# Editing a nanobody against a Listeria SseB domain protein

The target is the enhanced serine sensitivity protein SseB C-terminal domain-containing protein of Listeria monocytogenes, or possibly one domain of it.

Target sequence: FLEEEMLNIKSGEQLSIGLPENVPRLLENNLITYFEKNQKINSAYLLQILRRQRDKSLLLVVDFNGGEDEFQRMVRELEMSITTEDIFEVISLDTDFSKEITEGKTPIYNKQ

Starting nanobody: QVQLQESGGGLVQAGGSLRLSCAASEHSYFLKAMGWFRQAPGKEREFVAAIRLNGGSTYYADSVKGRFTISRDNAKRTQYLQMSSLKPEDTAVYYCAAKFGLLGTDLEGLYNYWGQGTQVTVSS

Structure prediction before any mutation:
Amino acid sequence: FLEEEMLNIKSGEQLSIGLPENVPRLLENNLITYFEKNQKINSAYLLQILRRQRDKSLLLVVDFNGGEDEFQRMVRELEMSITTEDIFEVISLDTDFSKEITEGKTPIYNKQ
Amino acid sequence: QVQLQESGGGLVQAGGSLRLSCAASEHSYFLKAMGWFRQAPGKEREFVAAIRLNGGSTYYADSVKGRFTISRDNAKRTQYLQMSSLKPEDTAVYYCAAKFGLLGTDLEGLYNYWGQGTQVTVSS
């Protein structure tokens, strides 16, 4: 990881959440194309969760200005945009946790 | 809309057992994992247990391993937390939660939907 934030959790498992090192260009372009079409998305951050020795997942944190049904639809549409077997997590930028892990990081998308 | 409704809380004596249930609405078929968290007065909310809906893998906080069992009835879209050998320190409001992703089942910040909570009180 080029930059990462280490979080110690009380579950007995160490995790890191940080910027992904090698984002496939096609994936990044597909995400940005989708974000540009969804007027409810103000910005989005692409991060990576890494468990020590087993699993990694891309984490998308979205500043979303819409209702619950719209958010669920966004998640489904994003999942259909994934053409590989990447594991994908999606949360909203509306909690202390989501704000902490995005603090000081550059979003991959900002609505203009 | 996903709606989660907990039930089964109550008062029980130390050493006793209790089963919590969490029913999810019919809009829940997009969810990938569900979990239980708890919050005692004056403390931070903490992870208890989780289950992946695909494959049924389970995860437990160290403090409840061997005493609590999470399970799921896919046909009823209901998950259960069987609590045994209860201790006064298990006293808390228990929250059901659900998420779209499979990882970080112990990180409350990755959960998308939450129930209202059900009180569990373990008397000595």

Numbering runs sequentially along each chain, with no antibody scheme. The target site includes a helical face (Glu68, Phe71, Gln72, Val75, Arg76, Glu79), strands carrying Arg51 and Glu89, and a loop around Glu13. Its Leu15, Ile49, Ile91 and Phe97 offer further hydrophobic surface. The nanobody meets this site mostly through CDR3, with CDR1 against the helical face.

All structures and binding outcomes here are computer predictions, not measurements. Each mutant is compared with the parent sequence, meaning the best design up to that point.

## 1. Gly109Pro

Does Gly109Pro in CDR3 cost us anything in binding? No, predicted binding improves, and the edit is carried forward. Glycine only grazes the target's Ile91 and Phe97, whereas proline rests against Phe97. Its ring supplies nonpolar surface and may also steady the loop, apparently outweighing some packing lost by binder Leu110.

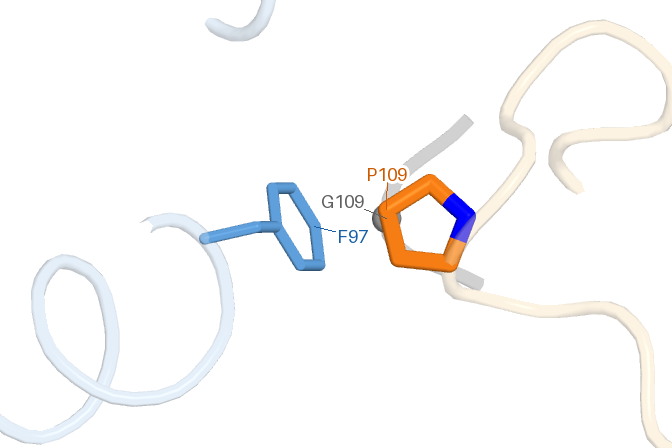
Gly109Pro beside target Phe97, with the old residue in gray, the new in orange and the target in blue. Each close-up shows one of several predicted models, with close polar atoms joined by dashes; the text follows the consensus of the predictions, so the two can differ.

## 2. Gly101Lys/Thr105Arg

What does Gly101Lys/Thr105Arg do to binding? It severely impairs predicted binding. In the parent sequence, these CDR3 residues both make hydrogen bonds, Gly101 to target Glu89 and Thr105 to target Glu13. Positive charges might seem to suit such acidic partners, yet the mutant has no reliable placement on the target. This pair alone cannot tell us which edit is responsible.

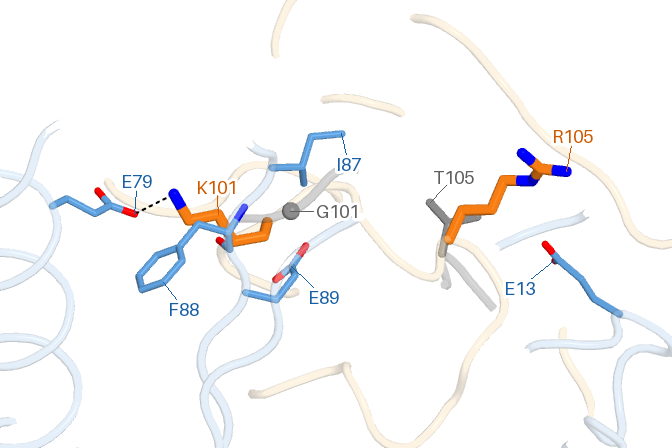
Gly101Lys/Thr105Arg with target Glu13, Glu79 and Glu89.

## 3. Gly101Arg

If Gly101Arg were adopted, would it be worth keeping? No, predicted binding declines sharply. Gly101 brings its backbone close enough to hydrogen-bond with target Glu89, while arginine yields no trustworthy complex. Perhaps this part of CDR3 lacks room for a long side chain, or needs a backbone shape that glycine adopts easily.

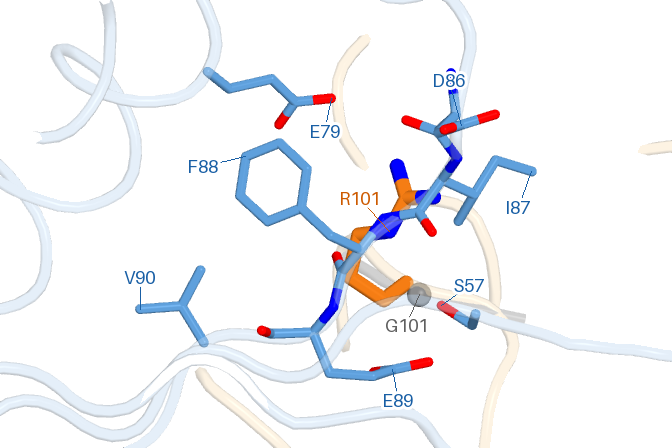
Gly101Arg laid onto the parent's pose, near target Ile87, Phe88 and Glu89.

## 4. Thr105Asn

Does Thr105Asn compromise binding? Yes, the prediction is a heavy loss. Thr105 hydrogen-bonds to target Glu13 through both backbone and side chain. Asparagine is also polar, but the mutant's binding position is uncertain. Polarity alone seems insufficient, and threonine's branched shape and hydroxyl position may both matter.

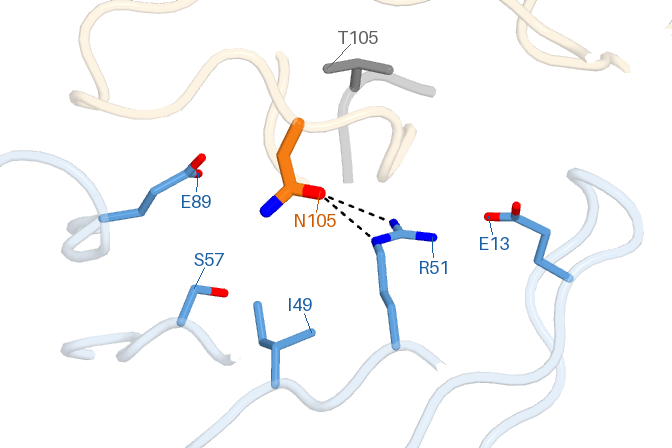
Thr105Asn with target Glu13, Ile49 and Arg51.

## 5. Tyr113Ser

What does Tyr113Ser do to affinity for the target? It greatly lowers the expected affinity. Tyr113, at the end of CDR3, lies against target Gln72. With serine there is no dependable structure to inspect, but a plausible reading is that so short a side chain cannot reach the helix.

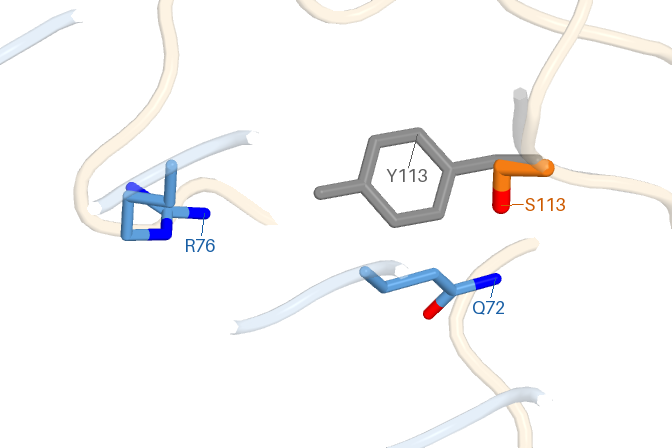
Tyr113Ser laid onto the parent's pose, beside target Gln72 and Arg76.

## 6. Phe30Leu/Gly104Leu

How should Phe30Leu/Gly104Leu rank against the parent sequence? Far above it in predicted binding, so both edits are carried forward. In CDR1, Phe30 touches target Arg76 and Glu79, while leucine settles against Gln72, Val75 and Arg76, gaining a nonpolar partner in the valine. In CDR3, position 104 trades a backbone hydrogen bond with target Glu13 for one with Arg51.

Elsewhere, binder Phe100 gains contact with target Phe71, and binder Gly101 loses its bond to target Glu89. With both loops adjusting, neither edit can take sole credit.

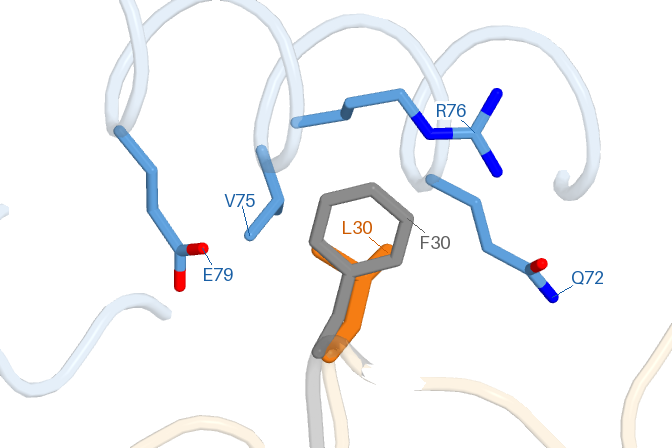
Phe30Leu, with the old binder laid onto the new pose, against target Gln72, Val75, Arg76 and Glu79.

## 7. Thr105Arg

Does Thr105Arg by itself cost us anything? Yes, much of the predicted binding is lost. Threonine hydrogen-bonds to target Glu13, and although arginine could in principle form a salt bridge there, no convincing complex emerges. Its length may be hard to accommodate, as may its charge near target Arg51.

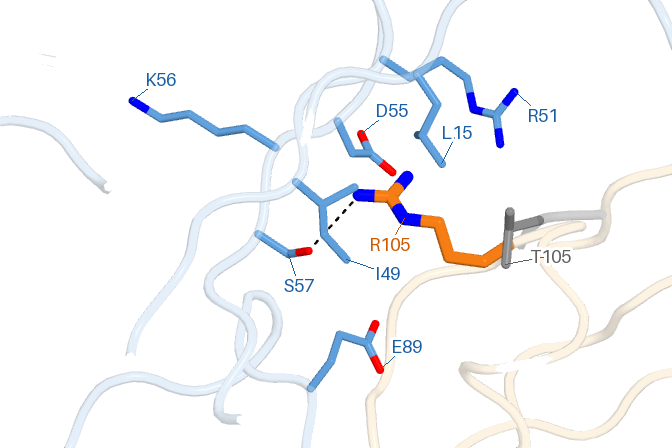
Thr105Arg with target Leu15, Ile49, Arg51 and Glu89.

## 8. Asp106His

What does Asp106His in CDR3 do to binding? It impairs modelled binding. Aspartate hydrogen-bonds to target Ser11 and the backbone of Gly12, despite the nearby negative charge of Glu13. Histidine removes that repulsion and still touches Ser11, but bonds instead to the backbone of target Asn8. Aspartate's fit to this loop seems worth more than relief from the like charge.

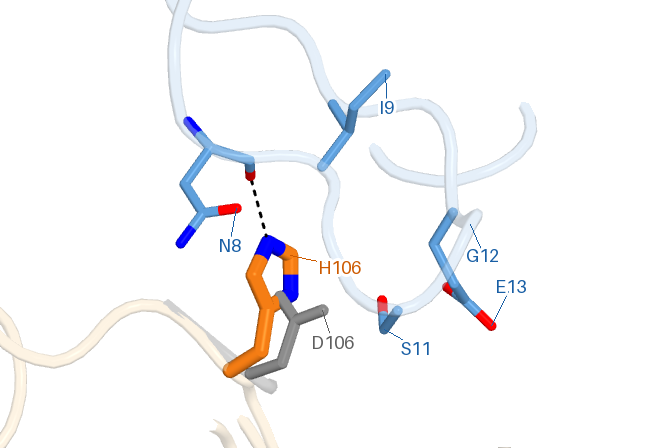
Asp106His with target Asn8, Ser11, Gly12 and Glu13.

## 9. Leu102Lys

Would Leu102Lys be worth keeping? Not especially, since predicted binding barely changes, and leucine stays. This CDR3 position holds target Glu89 through a backbone hydrogen bond, which lysine preserves while adding contact with target Ile87. Reliance on the backbone probably explains why two such different side chains serve equally.

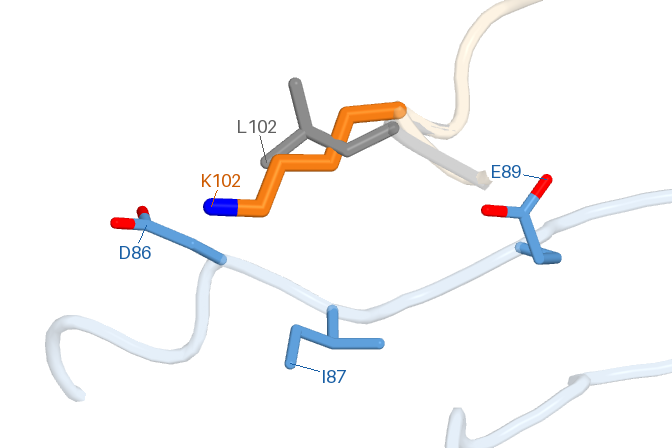
Leu102Lys with target Asp86, Ile87 and Glu89.

## 10. Asn112His

Does Asn112His in CDR3 compromise binding? No, it strengthens predicted binding and joins the parent sequence. Asparagine hydrogen-bonds to the backbone of target Val90. Histidine instead bonds to target Glu68 and leans on Phe71, so its polar, aromatic ring appears to suit a spot with both an acid and a hydrophobe. Binder Leu110 also gains contact with target Glu89 and Phe97.

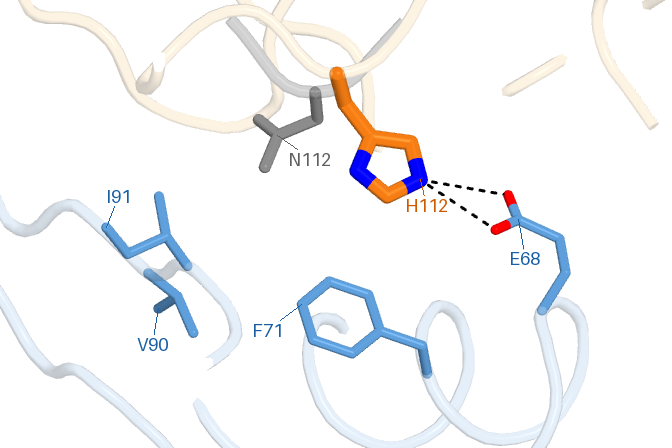
Asn112His with target Glu68, Phe71, Val90 and Ile91.

## 11. Tyr113Lys

What does Tyr113Lys do to affinity? Computed affinity is about the same, and tyrosine stays. Tyrosine now hydrogen-bonds to target Glu68 and Gln72, and lysine substitutes a salt bridge to Glu68. Meanwhile, binder His112 swaps its Glu68 bond for one to the backbone of target Val90. Given the earlier serine result, position 113 seems to need enough length to reach the helix, with or without a ring.

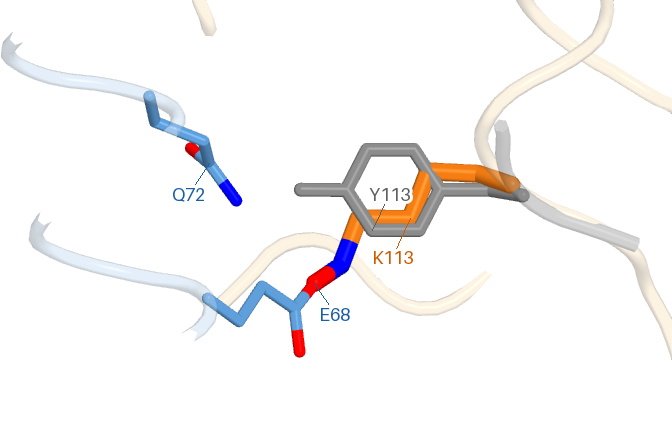
Tyr113Lys with target Glu68 and Gln72.

## 12. Thr105Ser

Where should Thr105Ser rank against the parent sequence? Below it in predicted binding. Serine retains a hydroxyl but only brushes target Glu13, where threonine makes a hydrogen bond. Neighboring binder Asp106 also loses its packing against target Ser11 and Glu13. Threonine's extra methyl group may be what keeps the hydroxyl aimed at its partner.

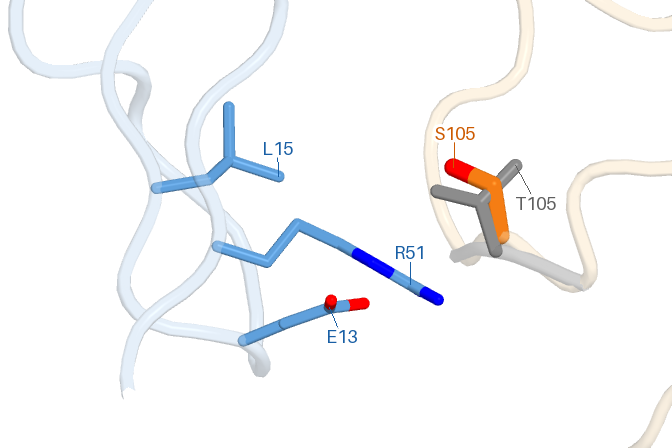
Thr105Ser with target Glu13, Leu15 and Arg51.

## 13. Pro109Lys

Does Pro109Lys cost us any binding? Yes, the predicted loss is large. Lysine still lies against target Phe97, but binder Thr105 loses its bond to target Glu13, and binder Leu103 loses contact with target Arg51. Touching Phe97 is apparently not enough, which supports the idea that proline helps shape the rest of CDR3.

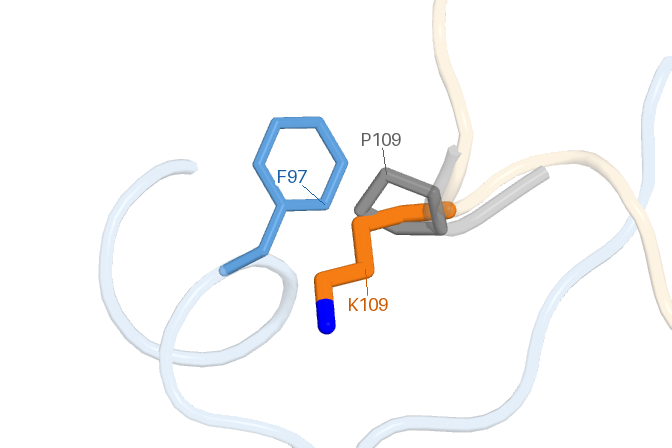
Pro109Lys beside target Phe97.

## 14. Pro109Phe

What does Pro109Phe do to binding? It weakens predicted binding, though less than lysine does. Phenylalanine keeps proline's contact with target Phe97 and also reaches Leu15 and Ile49. However, binder Tyr59 parts from target Glu13, and binder Leu103 from target Arg51. The extra hydrophobic contact seems to come at the expense of fit elsewhere.

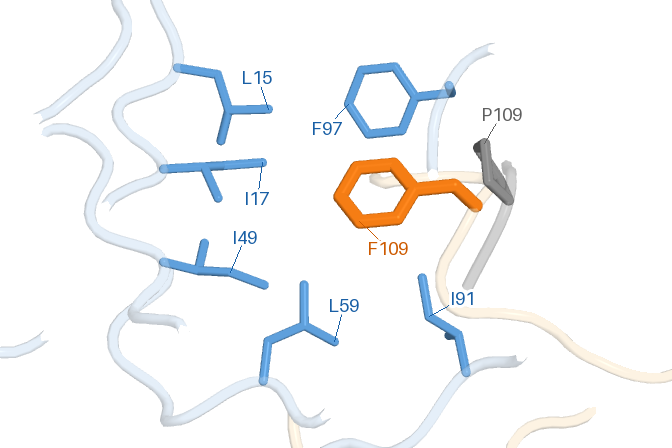
Pro109Phe with target Leu15, Ile49, Ile91 and Phe97.

## 15. Leu30Tyr

If Leu30Tyr were adopted in CDR1, should we keep it? No, modelled binding declines. Tyrosine retains leucine's contacts with target Gln72 and Arg76 but misses Val75, as the original phenylalanine does. A compact aliphatic side chain may nestle against this helix better than a flat ring.

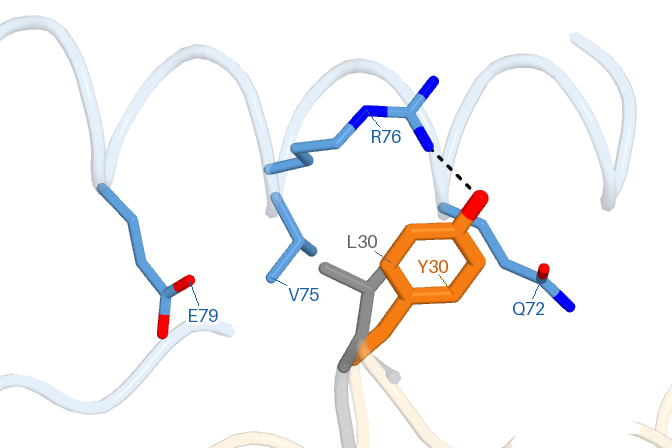
Leu30Tyr with target Gln72, Val75, Arg76 and Glu79.

## 16. Tyr59Arg/Leu107Phe

Does Tyr59Arg/Leu107Phe compromise binding? Yes, predicted binding suffers badly. In CDR2, Tyr59 touches and hydrogen-bonds to target Glu13. Arginine makes a salt bridge there but brings positive charge close to target Arg51. In CDR3, Leu107 touches target Leu15, and phenylalanine adds Ile9 and Phe97, while binder Leu110 loses target Ile91 and Phe97. Repulsion, crowding or both could be responsible, since neither edit is tested alone.

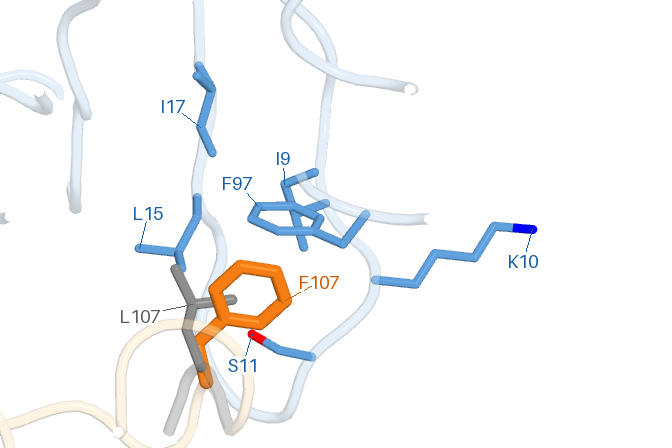
Leu107Phe with target Ile9, Leu15 and Phe97.

## 17. Leu103Ile

What does Leu103Ile in CDR3 do to affinity? It lowers the expected affinity. Isoleucine preserves the backbone bond to target Glu89 and the contact with Arg51, but trades target Ile87 for Ile49. Binder Thr105 and Asp106 also lose contacts with target Glu13. Branching closer to the backbone may nudge the following residues out of place.

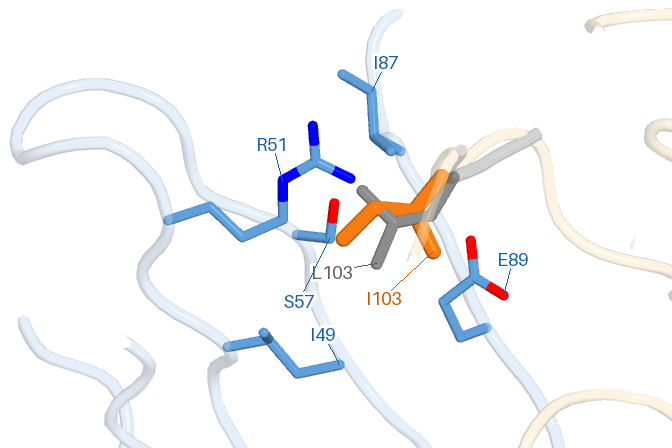
Leu103Ile with target Ile49, Arg51, Ile87 and Glu89.

## 18. Gly101Leu

How should Gly101Leu rank against the parent sequence? Far below it in predicted binding. Gly101 now only skims target Phe88 and Glu89, yet the leucine mutant cannot be placed with confidence. The contacts do not explain this. Since neutral leucine fares poorly just as arginine does, limited space or backbone geometry is a likelier cause than charge.

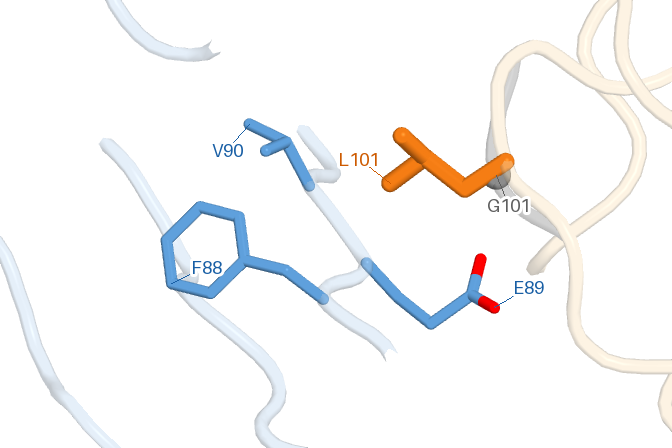
Gly101Leu with target Phe88, Glu89 and Val90.

## What this target wants from a binder

The best design carries Phe30Leu/Gly104Leu/Gly109Pro/Asn112His. It is predicted to bind far better than the starting nanobody, with a confidently modelled interface.

Final sequence: QVQLQESGGGLVQAGGSLRLSCAASEHSYLLKAMGWFRQAPGKEREFVAAIRLNGGSTYYADSVKGRFTISRDNAKRTQYLQMSSLKPEDTAVYYCAAKFGLLLTDLEPLYHYWGQGTQVTVSS

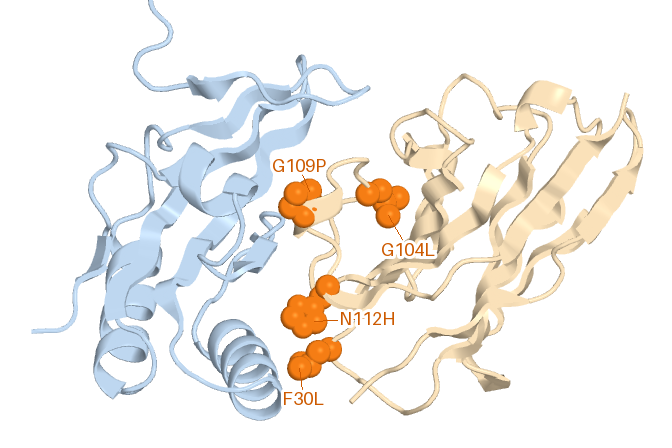
The whole final complex, with the target pale blue, the binder pale orange and the side chains that differ from the start as orange spheres.

The predictions favor a CDR3 that holds target Glu89 and Arg51 through backbone hydrogen bonds from binder positions 102 to 104, and meets the target's Glu13 loop with Thr105 and Asp106, joined by Tyr59 from CDR2. Binder Leu107, Pro109 and Leu110 cover the hydrophobic surface, with proline the preferred residue of those tried at 109.

Against the helical face, they favor an aliphatic Leu30 (introduced together with Leu104), a polar ring at 112 and a long side chain with a polar tip at 113. Binder Phe100 on target Phe71 and Val75, and the salt bridges from binder Lys32 and Lys99 to target Glu79 and Glu89 respectively, also feature in the model, though no edit tests them.

Binder positions 102 and 113 tolerate lysine without predicted gain. The predictions argue against bulk at 101, replacing Thr105 even with serine, isoleucine at 103, histidine at 106 and tyrosine at 30. Although the site is rich in glutamates, no mutant that adds lysine or arginine improves predicted binding, so preserving loop shape and hydrogen-bond geometry appears to matter more here than adding opposite charge.